Designing a nanobody against a periplasmic fimbrial chaperone

The site on this periplasmic fimbrial chaperone from Enterobacterales poses a mixed chemical problem. Charged side chains and exposed strand backbone need polar partners, while neighbouring prolines and aromatic rings offer nonpolar surface. A binder has to accommodate both. All structures here were modelled, and whether a mutation strengthened, weakened or maintained binding was computed rather than measured.

Target sequence: MKGTPEDVAGNLRWVETGNKLKVENPTPFYMNLASVTVGGKPITGLEYIPPFADKTLNMPGGTRGDIEWSIITDFGGESHPFHYVLK

Starting nanobody: QVQLQESGGGLVQAGGSLRLSCAASGSIASFNLMDWDRQAPGKQRELVATILKDGAIYYADSVKGRFTISRDNAKNTVYLQMNSLKPEDTAVYYCNARKVDSSGYVEDYWGQGTQVTVSS

The two are predicted to dock like this:
Amino acid sequence: MKGTPEDVAGNLRWVETGNKLKVENPTPFYMNLASVTVGGKPITGLEYIPPFADKTLNMPGGTRGDIEWSIITDFGGESHPFHYVLK
Amino acid sequence: QVQLQESGGGLVQAGGSLRLSCAASGSIASFNLMDWDRQAPGKQRELVATILKDGAIYYADSVKGRFTISRDNAKNTVYLQMNSLKPEDTAVYYCNARKVDSSGYVEDYWGQGTQVTVSS
């Protein structure tokens, strides 16, 4: 498959589980998160998600809302943001 | 707007099989991904299986080896073959399709769900 991580970074899937935020990477690319916010609040301890894997990030208690994220591109910069409205 | 409709749910004994279908009212070829989620009473909705636009597939650990996701773009339909069913698979199963627009906005489309009940 050809393409770059940025081409498919919008496919990262976010699942809220208690005080945790799970990110699932259903793509064949390694995804290096540059920024993540939930309801405008930044999430720290960002991780590198391998292909077809998931990672769990800590959310501060009571944090809920739309998720915005970006990745580190192959050129070392930050991608455009992606936006997901939680259901 | 694409509408999704699940079918194929029902009551089945443990060890049995069901095949779920998700029929779309329009073309599914342009969606970035399609998946099956499930939600048991009192629990958070969880991802069960995902198929990407290019055909890559992901399964939750709890269903690996028992469930198979597939799609038929000509029929605008996604399937979930569910084998070796267990009582813990009891849930409403939802079909989801995702688009990502040029501004990075993610749009998910959900079906109304189909009940799967597995009796011991």
């Amino acid at each position: 498959m050809k393409g770059t991580p940025e081409d498919v970074a919008g496919n990262l899937r976010w699942v809220e589980t208690g005080n945790k935020l799970k990110v699932e990477n259903p793509t064949p690319f390694y995804m290096n998160l540059a920024s993540v916010t939930v309801g405008g609040k930044p999430i720290t301890g960002l991780e590198y998600i391998p292909p077809f894997a998931d990672k769990t990030l800590n959310m501060p208690g009571g944090t809920r809302g739309d998720i915005e994220w970006s990745i580190i591109t192959d050129f070392g910069g930050e991608s455009h943001p992606f936006h997901y409205v939680l259901k | 707007q694409v509408q999704l409709q699940e079918s194929g749910g029902g009551l089945v004994q443990a060890g049995g099989s069901l095949r779920l279908s998700c029929a779309a009212s329009g073309s599914i070829a342009s969606f970035n991904l399609m998946d099956w989620d499930r939600q048991a009473p009192g629990k958070q909705r969880e991802l069960v299986a995902t198929i990407l636009k290019d055909g890559a597939i992901y399964y939750a650990d709890s269903v690996k080896g028992r469930f198979t996701i597939s799609r038929d773009n000509a029929k605008n339909t996604v399937y979930l073959q569910m084998n070796s069913l267990k009582p813990e698979d009891t849930a409403v199963y939802y079909c989801n399709a995702r688009k990502v627009d040029s501004s990075g906005y993610v749009e998910d489309y959900w079906g109304q769900g189909t009940q799967v009940t597995v009796s011991s």

Residues are numbered sequentially along each chain, not by an antibody scheme, and all mutations are in the nanobody. At the start, its Asp35 and Asp37 formed salt bridges with target Arg13, its CDR2 loop touched target Phe52, and its CDR3 loop paired with the backbone of target His83.

Step 1. Tyr58Met with Gly104Thr left predicted binding about the same. In CDR2, methionine kept tyrosine's contact with target Phe52 and added Pro28. Threonine in CDR3 preserved the backbone hydrogen bond to target His83, an interaction that needs no particular side chain. Nanobody Val100 lost touch with target Phe82. The starting design was retained.

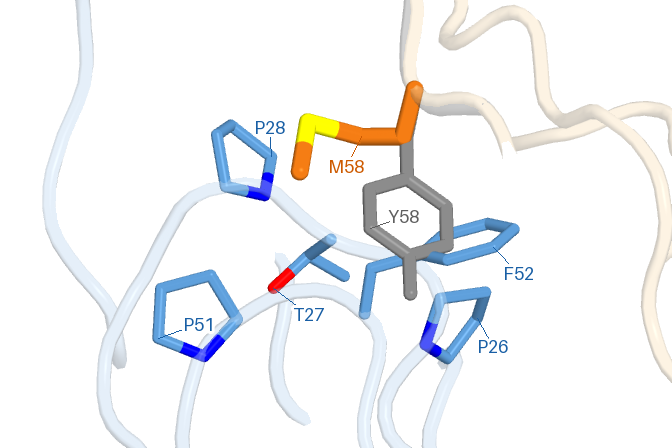
Tyr58Met near target Pro28 and Phe52, with the old binder laid onto the new pose (old side chain gray, new orange, target residues blue). In every panel, a dashed line is a polar contact in that particular model; only those that persist from model to model count as bonds in the text.

Step 2. Asp35Pro, Leu52Asp and Asn96Arg gave a much poorer predicted binder, with no reliable pose, and were discarded. Proline in CDR1 could not replace the salt bridge to target Arg13, while Arg96 risked repelling that same arginine. Asp52 put a charge where leucine had grazed target Pro26 and Pro28. Any of these could have contributed.

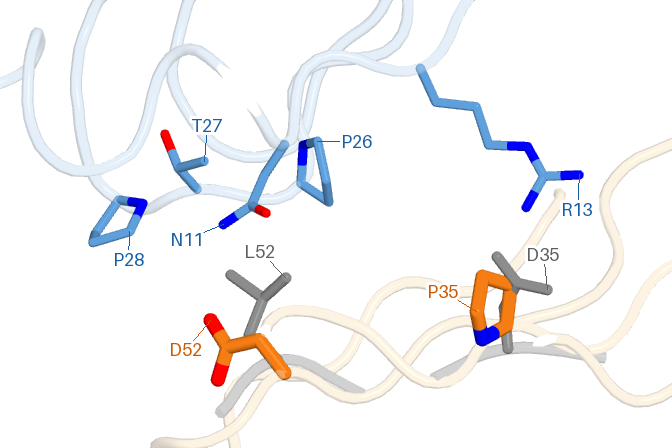
Leu52Asp and Asp35Pro near target Arg13, Pro26 and Pro28, laid onto the earlier pose.

Step 3. With Ile57Leu, Tyr58Asp and Arg98Ala, predicted binding was far weaker, and the variant was dropped. It could not be placed confidently. Ile57 had made no steady contact, but Tyr58 had rested against target Phe52, and CDR3's Arg98 had hydrogen-bonded to the backbone of target Gly10 and Leu12. Aspartate suits an aromatic surface poorly, and alanine's side chain cannot donate hydrogen bonds.

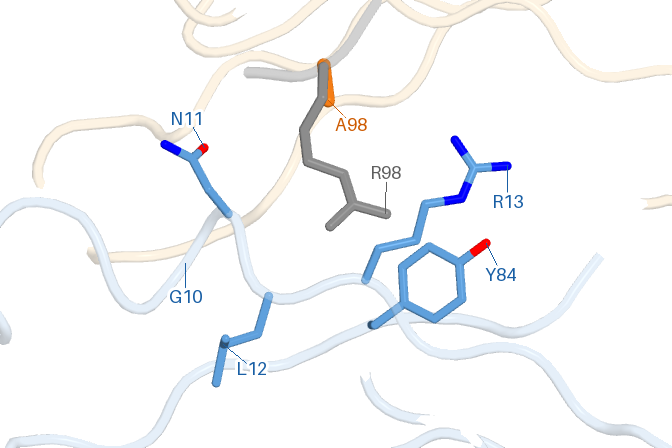
Arg98Ala near target Gly10 and Leu12, laid onto the earlier pose.

Step 4. Gly104Pro and Tyr105Ile weakened predicted binding and were not kept. The pose became uncertain. Proline lacks an amide hydrogen and restricts the backbone, so it may have disturbed the pairing with target His83. Isoleucine also removed the ring that had lain against target His83 and Val85.

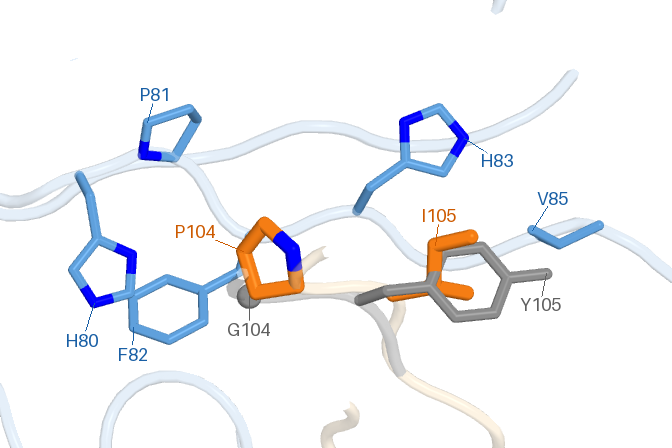
Gly104Pro and Tyr105Ile beside target His83 and Val85.

Step 5. Asp35Tyr, Val100Thr and Asp108Gly made a far poorer predicted binder, lacking a dependable pose, and were set aside. Tyrosine removed a negative partner of target Arg13, and threonine introduced a hydroxyl where valine had met target Gly10 and Phe82. Asp108 had only brushed target Tyr84 and Lys87, making the first two mutations likelier causes.

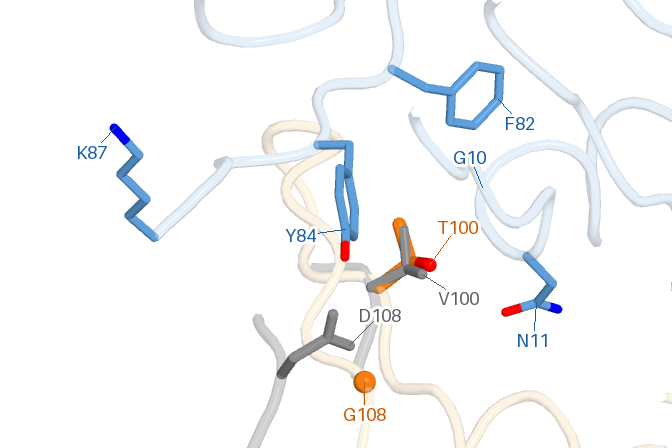
Val100Thr and Asp108Gly near target Gly10, Phe82, Tyr84 and Lys87.

Step 6. Asn32Asp produced a better predicted binder, which became the best design so far. This CDR1 residue made only glancing contact with target Asn11 before and after, and nanobody Val100 lost its contact with target Phe82. The contacts do not explain the gain.

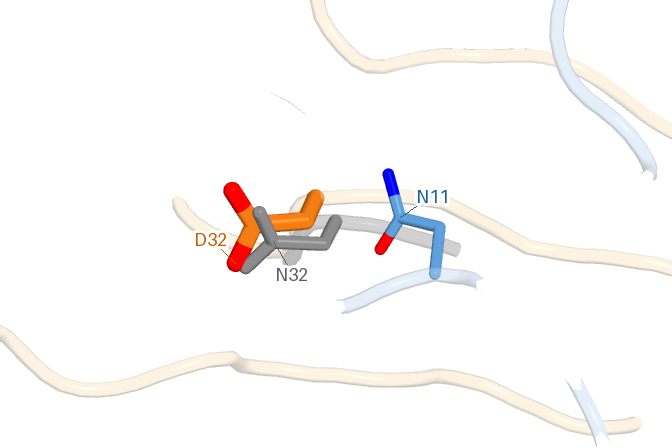
Asn32Asp beside target Asn11.

Step 7. After Leu52Tyr, Gly104Arg and Tyr105Ile, predicted binding fell sharply, and the Asp32 design stood. No convincing pose emerged. Tyrosine added bulk beside target Pro26 and Pro28, arginine added bulk and charge at the pairing with target His83, and position 105 again lost its ring. Their effects could not be separated.

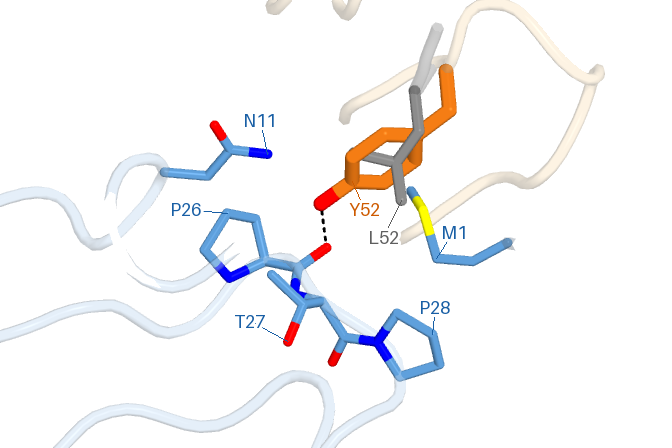
Leu52Tyr near target Pro26, Thr27 and Pro28.

Step 8. Arg98Ile with Tyr105Thr was a much poorer predicted binder and was abandoned. Its placement was unresolved. Isoleucine could not supply arginine's hydrogen bonds to the target backbone, and threonine offered less surface than tyrosine to target His83 and Val85.

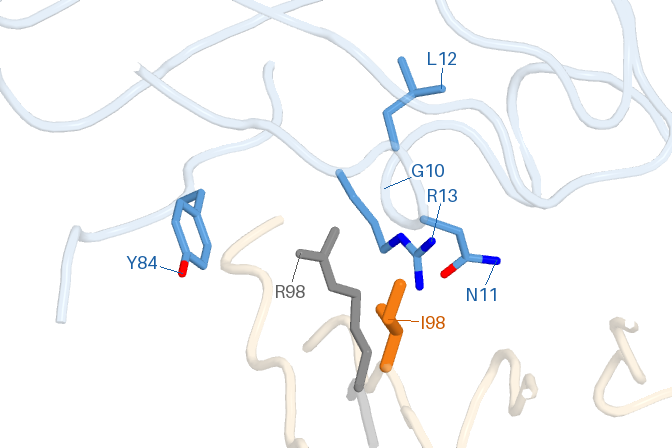
Arg98Ile near target Gly10, Asn11 and Leu12.

Step 9. Arg98Asn alone made predicted binding far weaker and was rejected. The model found no reliable pose. Asparagine can donate hydrogen bonds, so polarity was evidently insufficient. Arginine's length and positively charged guanidinium group probably let it reach and hold the backbone carbonyls of target Gly10 and Leu12.

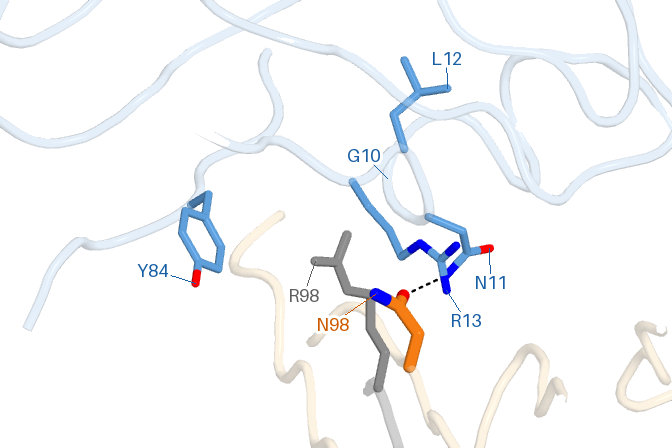
Arg98Asn near target Gly10, Leu12 and Arg13.

Step 10. Arg98Ser and Tyr105Leu also gave a far poorer predicted binder that was not carried forward. No pose was trustworthy. Serine is shorter still than asparagine, so losing the bonds to target Gly10 and Leu12 could have sufficed, whatever leucine did beside target His83 and Val85.

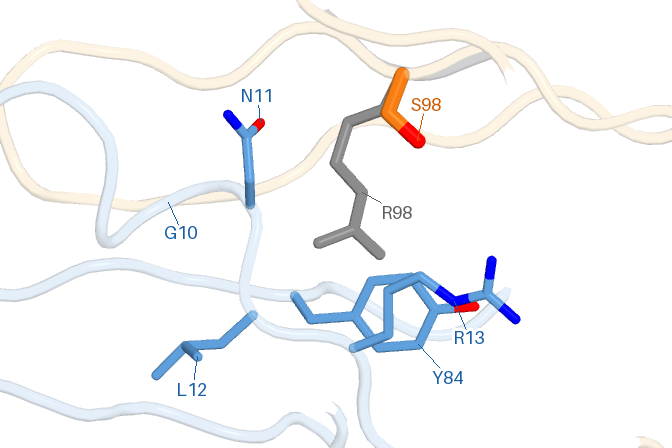
Arg98Ser near target Gly10 and Leu12, laid onto the earlier pose.

Step 11. Leu33Val with Tyr105Arg greatly weakened predicted binding, leaving the best design so far unchanged. The pose was again uncertain. Leu33 in CDR1 had touched target Asn11 and Pro26, which the shorter valine might not reach. Arginine replaced an aromatic ring with a flexible, charged chain beside target His83 and Val85.

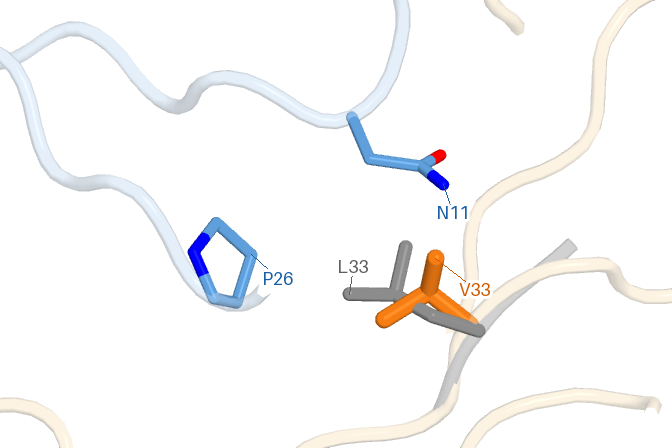
Leu33Val near target Asn11 and Pro26, laid onto the earlier pose.

Step 12. Leu33Ala and Val100Ile strengthened predicted binding, and both were kept. Alanine gave up target Pro26 and only grazed Asn11, whereas the longer isoleucine contacted Asn11 as well as Gly10. Nanobody Arg98 exchanged its bond to the target Leu12 backbone for one to Asn11, and nanobody Val106 reached target Gly10. The pair may have let CDR3 settle more closely. Tolerance of Ala33 also cast suspicion on Tyr105Arg in step 11.

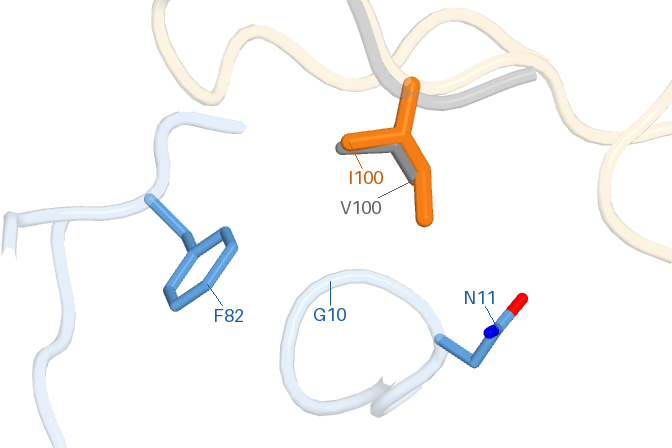
Val100Ile beside target Gly10, Asn11 and Phe82.

Step 13. Asp54Thr with Asp108Tyr was a poorer predicted binder and was not adopted. Neither residue at CDR2 position 54 touched the target steadily. In CDR3, Asp108 had by now formed a hydrogen bond to target Tyr84; tyrosine kept the contact but lost that bond. Nanobody Val106 also left Tyr84. These losses may have outweighed a new contact between nanobody Ala56 and target Pro28.

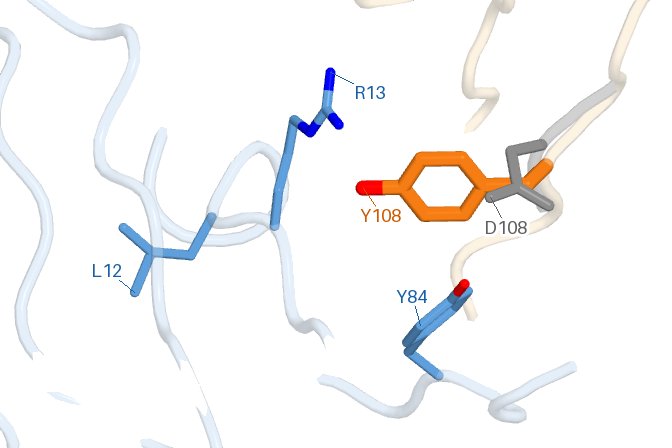
Asp108Tyr near target Leu12, Arg13 and Tyr84.

Step 14. Thr50Asp and Ile100Ala left predicted binding much weaker, with no credible pose, and were discarded. Thr50 in CDR2 had lain against target Pro26, whose ring offers a carboxylate no partner. Alanine removed most of the side chain that had covered target Gly10 and Asn11.

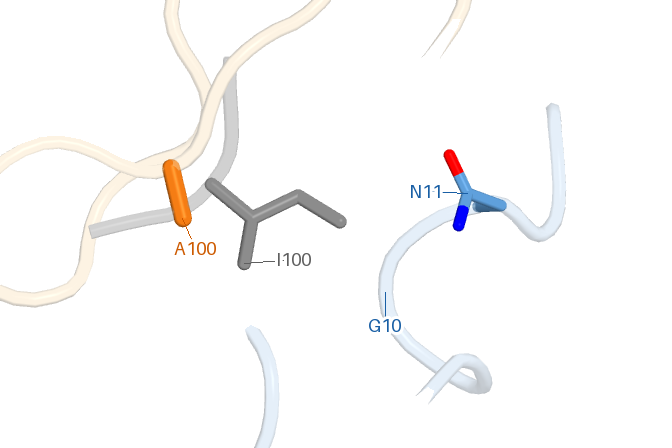
Ile100Ala near target Gly10 and Asn11, laid onto the earlier pose.

Step 15. Ile100Phe with Ser103Gly yielded a far poorer predicted binder and was dropped. Phenylalanine still contacted target Gly10 and Asn11, glycine still skimmed target Pro81 and His83, and nanobody Arg98 gained a bond to the target Asn11 backbone. These contacts do not account for the decline, though an awkward ring fit or a looser CDR3 might.

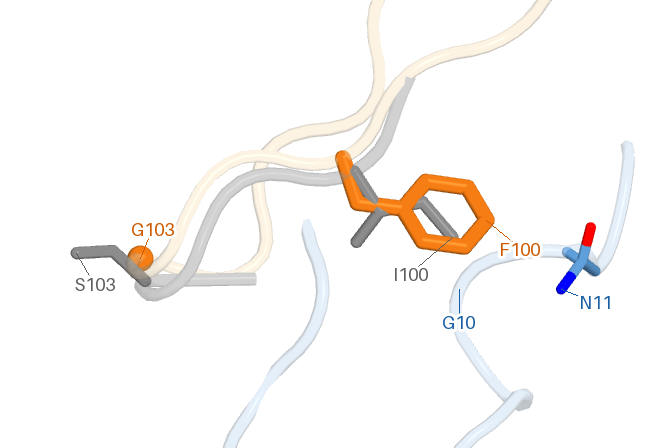
Ile100Phe and Ser103Gly, with target Gly10 and Asn11.

Step 16. Predicted binding was far weaker with Leu52Phe, Tyr58Gly and Arg98Trp, and none was retained. The variant had no dependable placement. Phenylalanine enlarged the residue touching target Thr27, glycine removed the ring against target Pro26 and Phe52, and tryptophan replaced the arginine bonded to target Asn11. Given step 9, the last might have been enough.

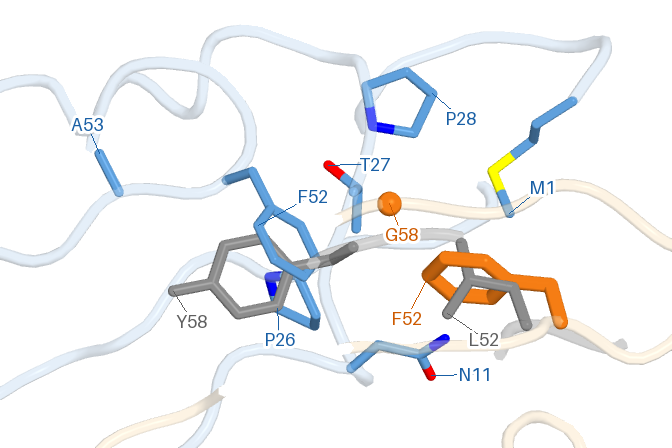
Leu52Phe and Tyr58Gly near target Pro26, Thr27 and Phe52.

Step 17. Leu52Val by itself made a much poorer predicted binder, so leucine stayed. Leucine had contacted target Thr27, whereas valine met target Met1. Nanobody Arg45 also moved away from the like charge of target Arg13, without rescuing the design. The shorter, beta-branched side chain may have shifted how the nanobody sat.

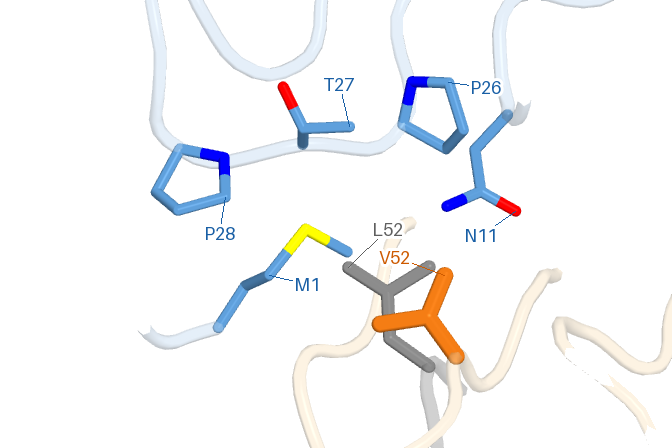
Leu52Val near target Met1, Thr27 and Pro28.

Step 18. Ile57Thr, Tyr58Met and Tyr59Phe gave a better predicted binder, and all were kept. Tyr58 had touched target Pro26 and Phe52; the flexible methionine spread across Thr27, Pro28, Pro51 and Phe52. Thr57 made no steady contact, and Phe59 only brushed target Phe52. Nanobody Leu47 moved from target Arg13 and Glu24 to Pro26 and Phe52, and nanobody Ala60 also reached Phe52. Better nonpolar packing plausibly helped, but methionine cannot take sole credit, having brought no net gain alongside Gly104Thr in step 1.

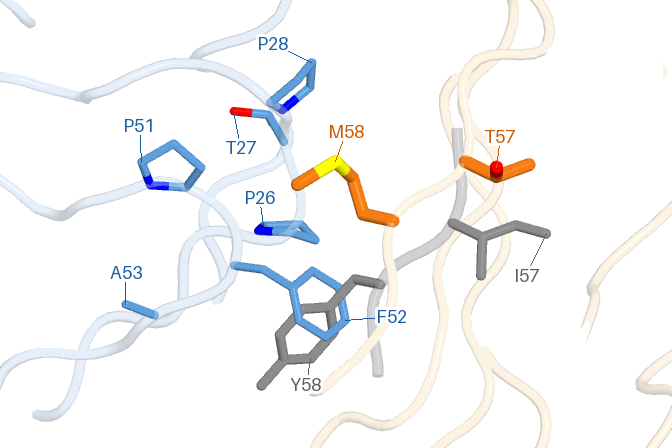
Tyr58Met and Ile57Thr near target Thr27, Pro28, Pro51 and Phe52.

This variant was the best overall, combining Asn32Asp, Leu33Ala, Ile57Thr, Tyr58Met, Tyr59Phe and Val100Ile. Its interface was modelled confidently, and its predicted binding was far stronger than at the start.

Final nanobody: QVQLQESGGGLVQAGGSLRLSCAASGSIASFDAMDWDRQAPGKQRELVATILKDGATMFADSVKGRFTISRDNAKNTVYLQMNSLKPEDTAVYYCNARKIDSSGYVEDYWGQGTQVTVSS

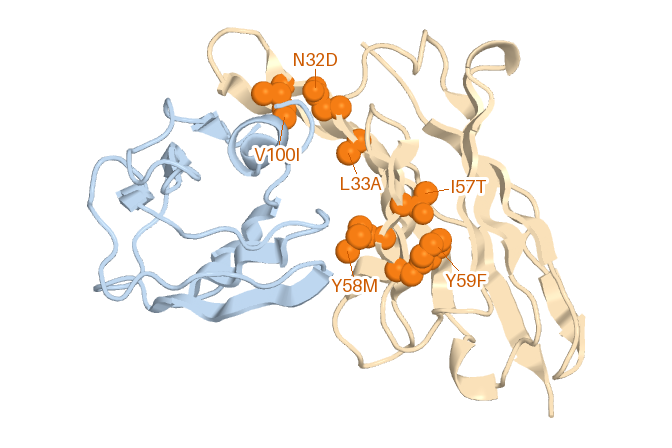
The final complex, with the target pale blue, the binder pale orange and side chains that differ from the start as orange spheres.

At the target's polar centre, the predictions favor nanobody Arg98 bonding to target Asn11, despite the nearby like charge of Arg13. They also retain acidic partners for Arg13 at nanobody positions 35 and 37, although neither was tested alone. Along CDR3, they favor medium-sized aliphatic Ile100 against target Gly10, Asn11 and Phe82, backbone pairing from positions 104 and 106 to target His83, aromatic Tyr105 over target His83 and Val85, and Asp108 bonded to target Tyr84.

Around target Pro26, Pro28 and Phe52, the predictions favor uncharged, mostly nonpolar side chains: nanobody Leu47, Thr50, Leu52 and Met58. In CDR1 they favor Asp32, for unclear reasons, and accept a small Ala33. The clearest changes to avoid are replacing Arg98 and shortening Leu52 to valine. Evidence from combined mutations also argues against acids at 50, 52 or 58, proline at 104, losing the ring at 105, and a tiny, polar or aromatic residue at 100.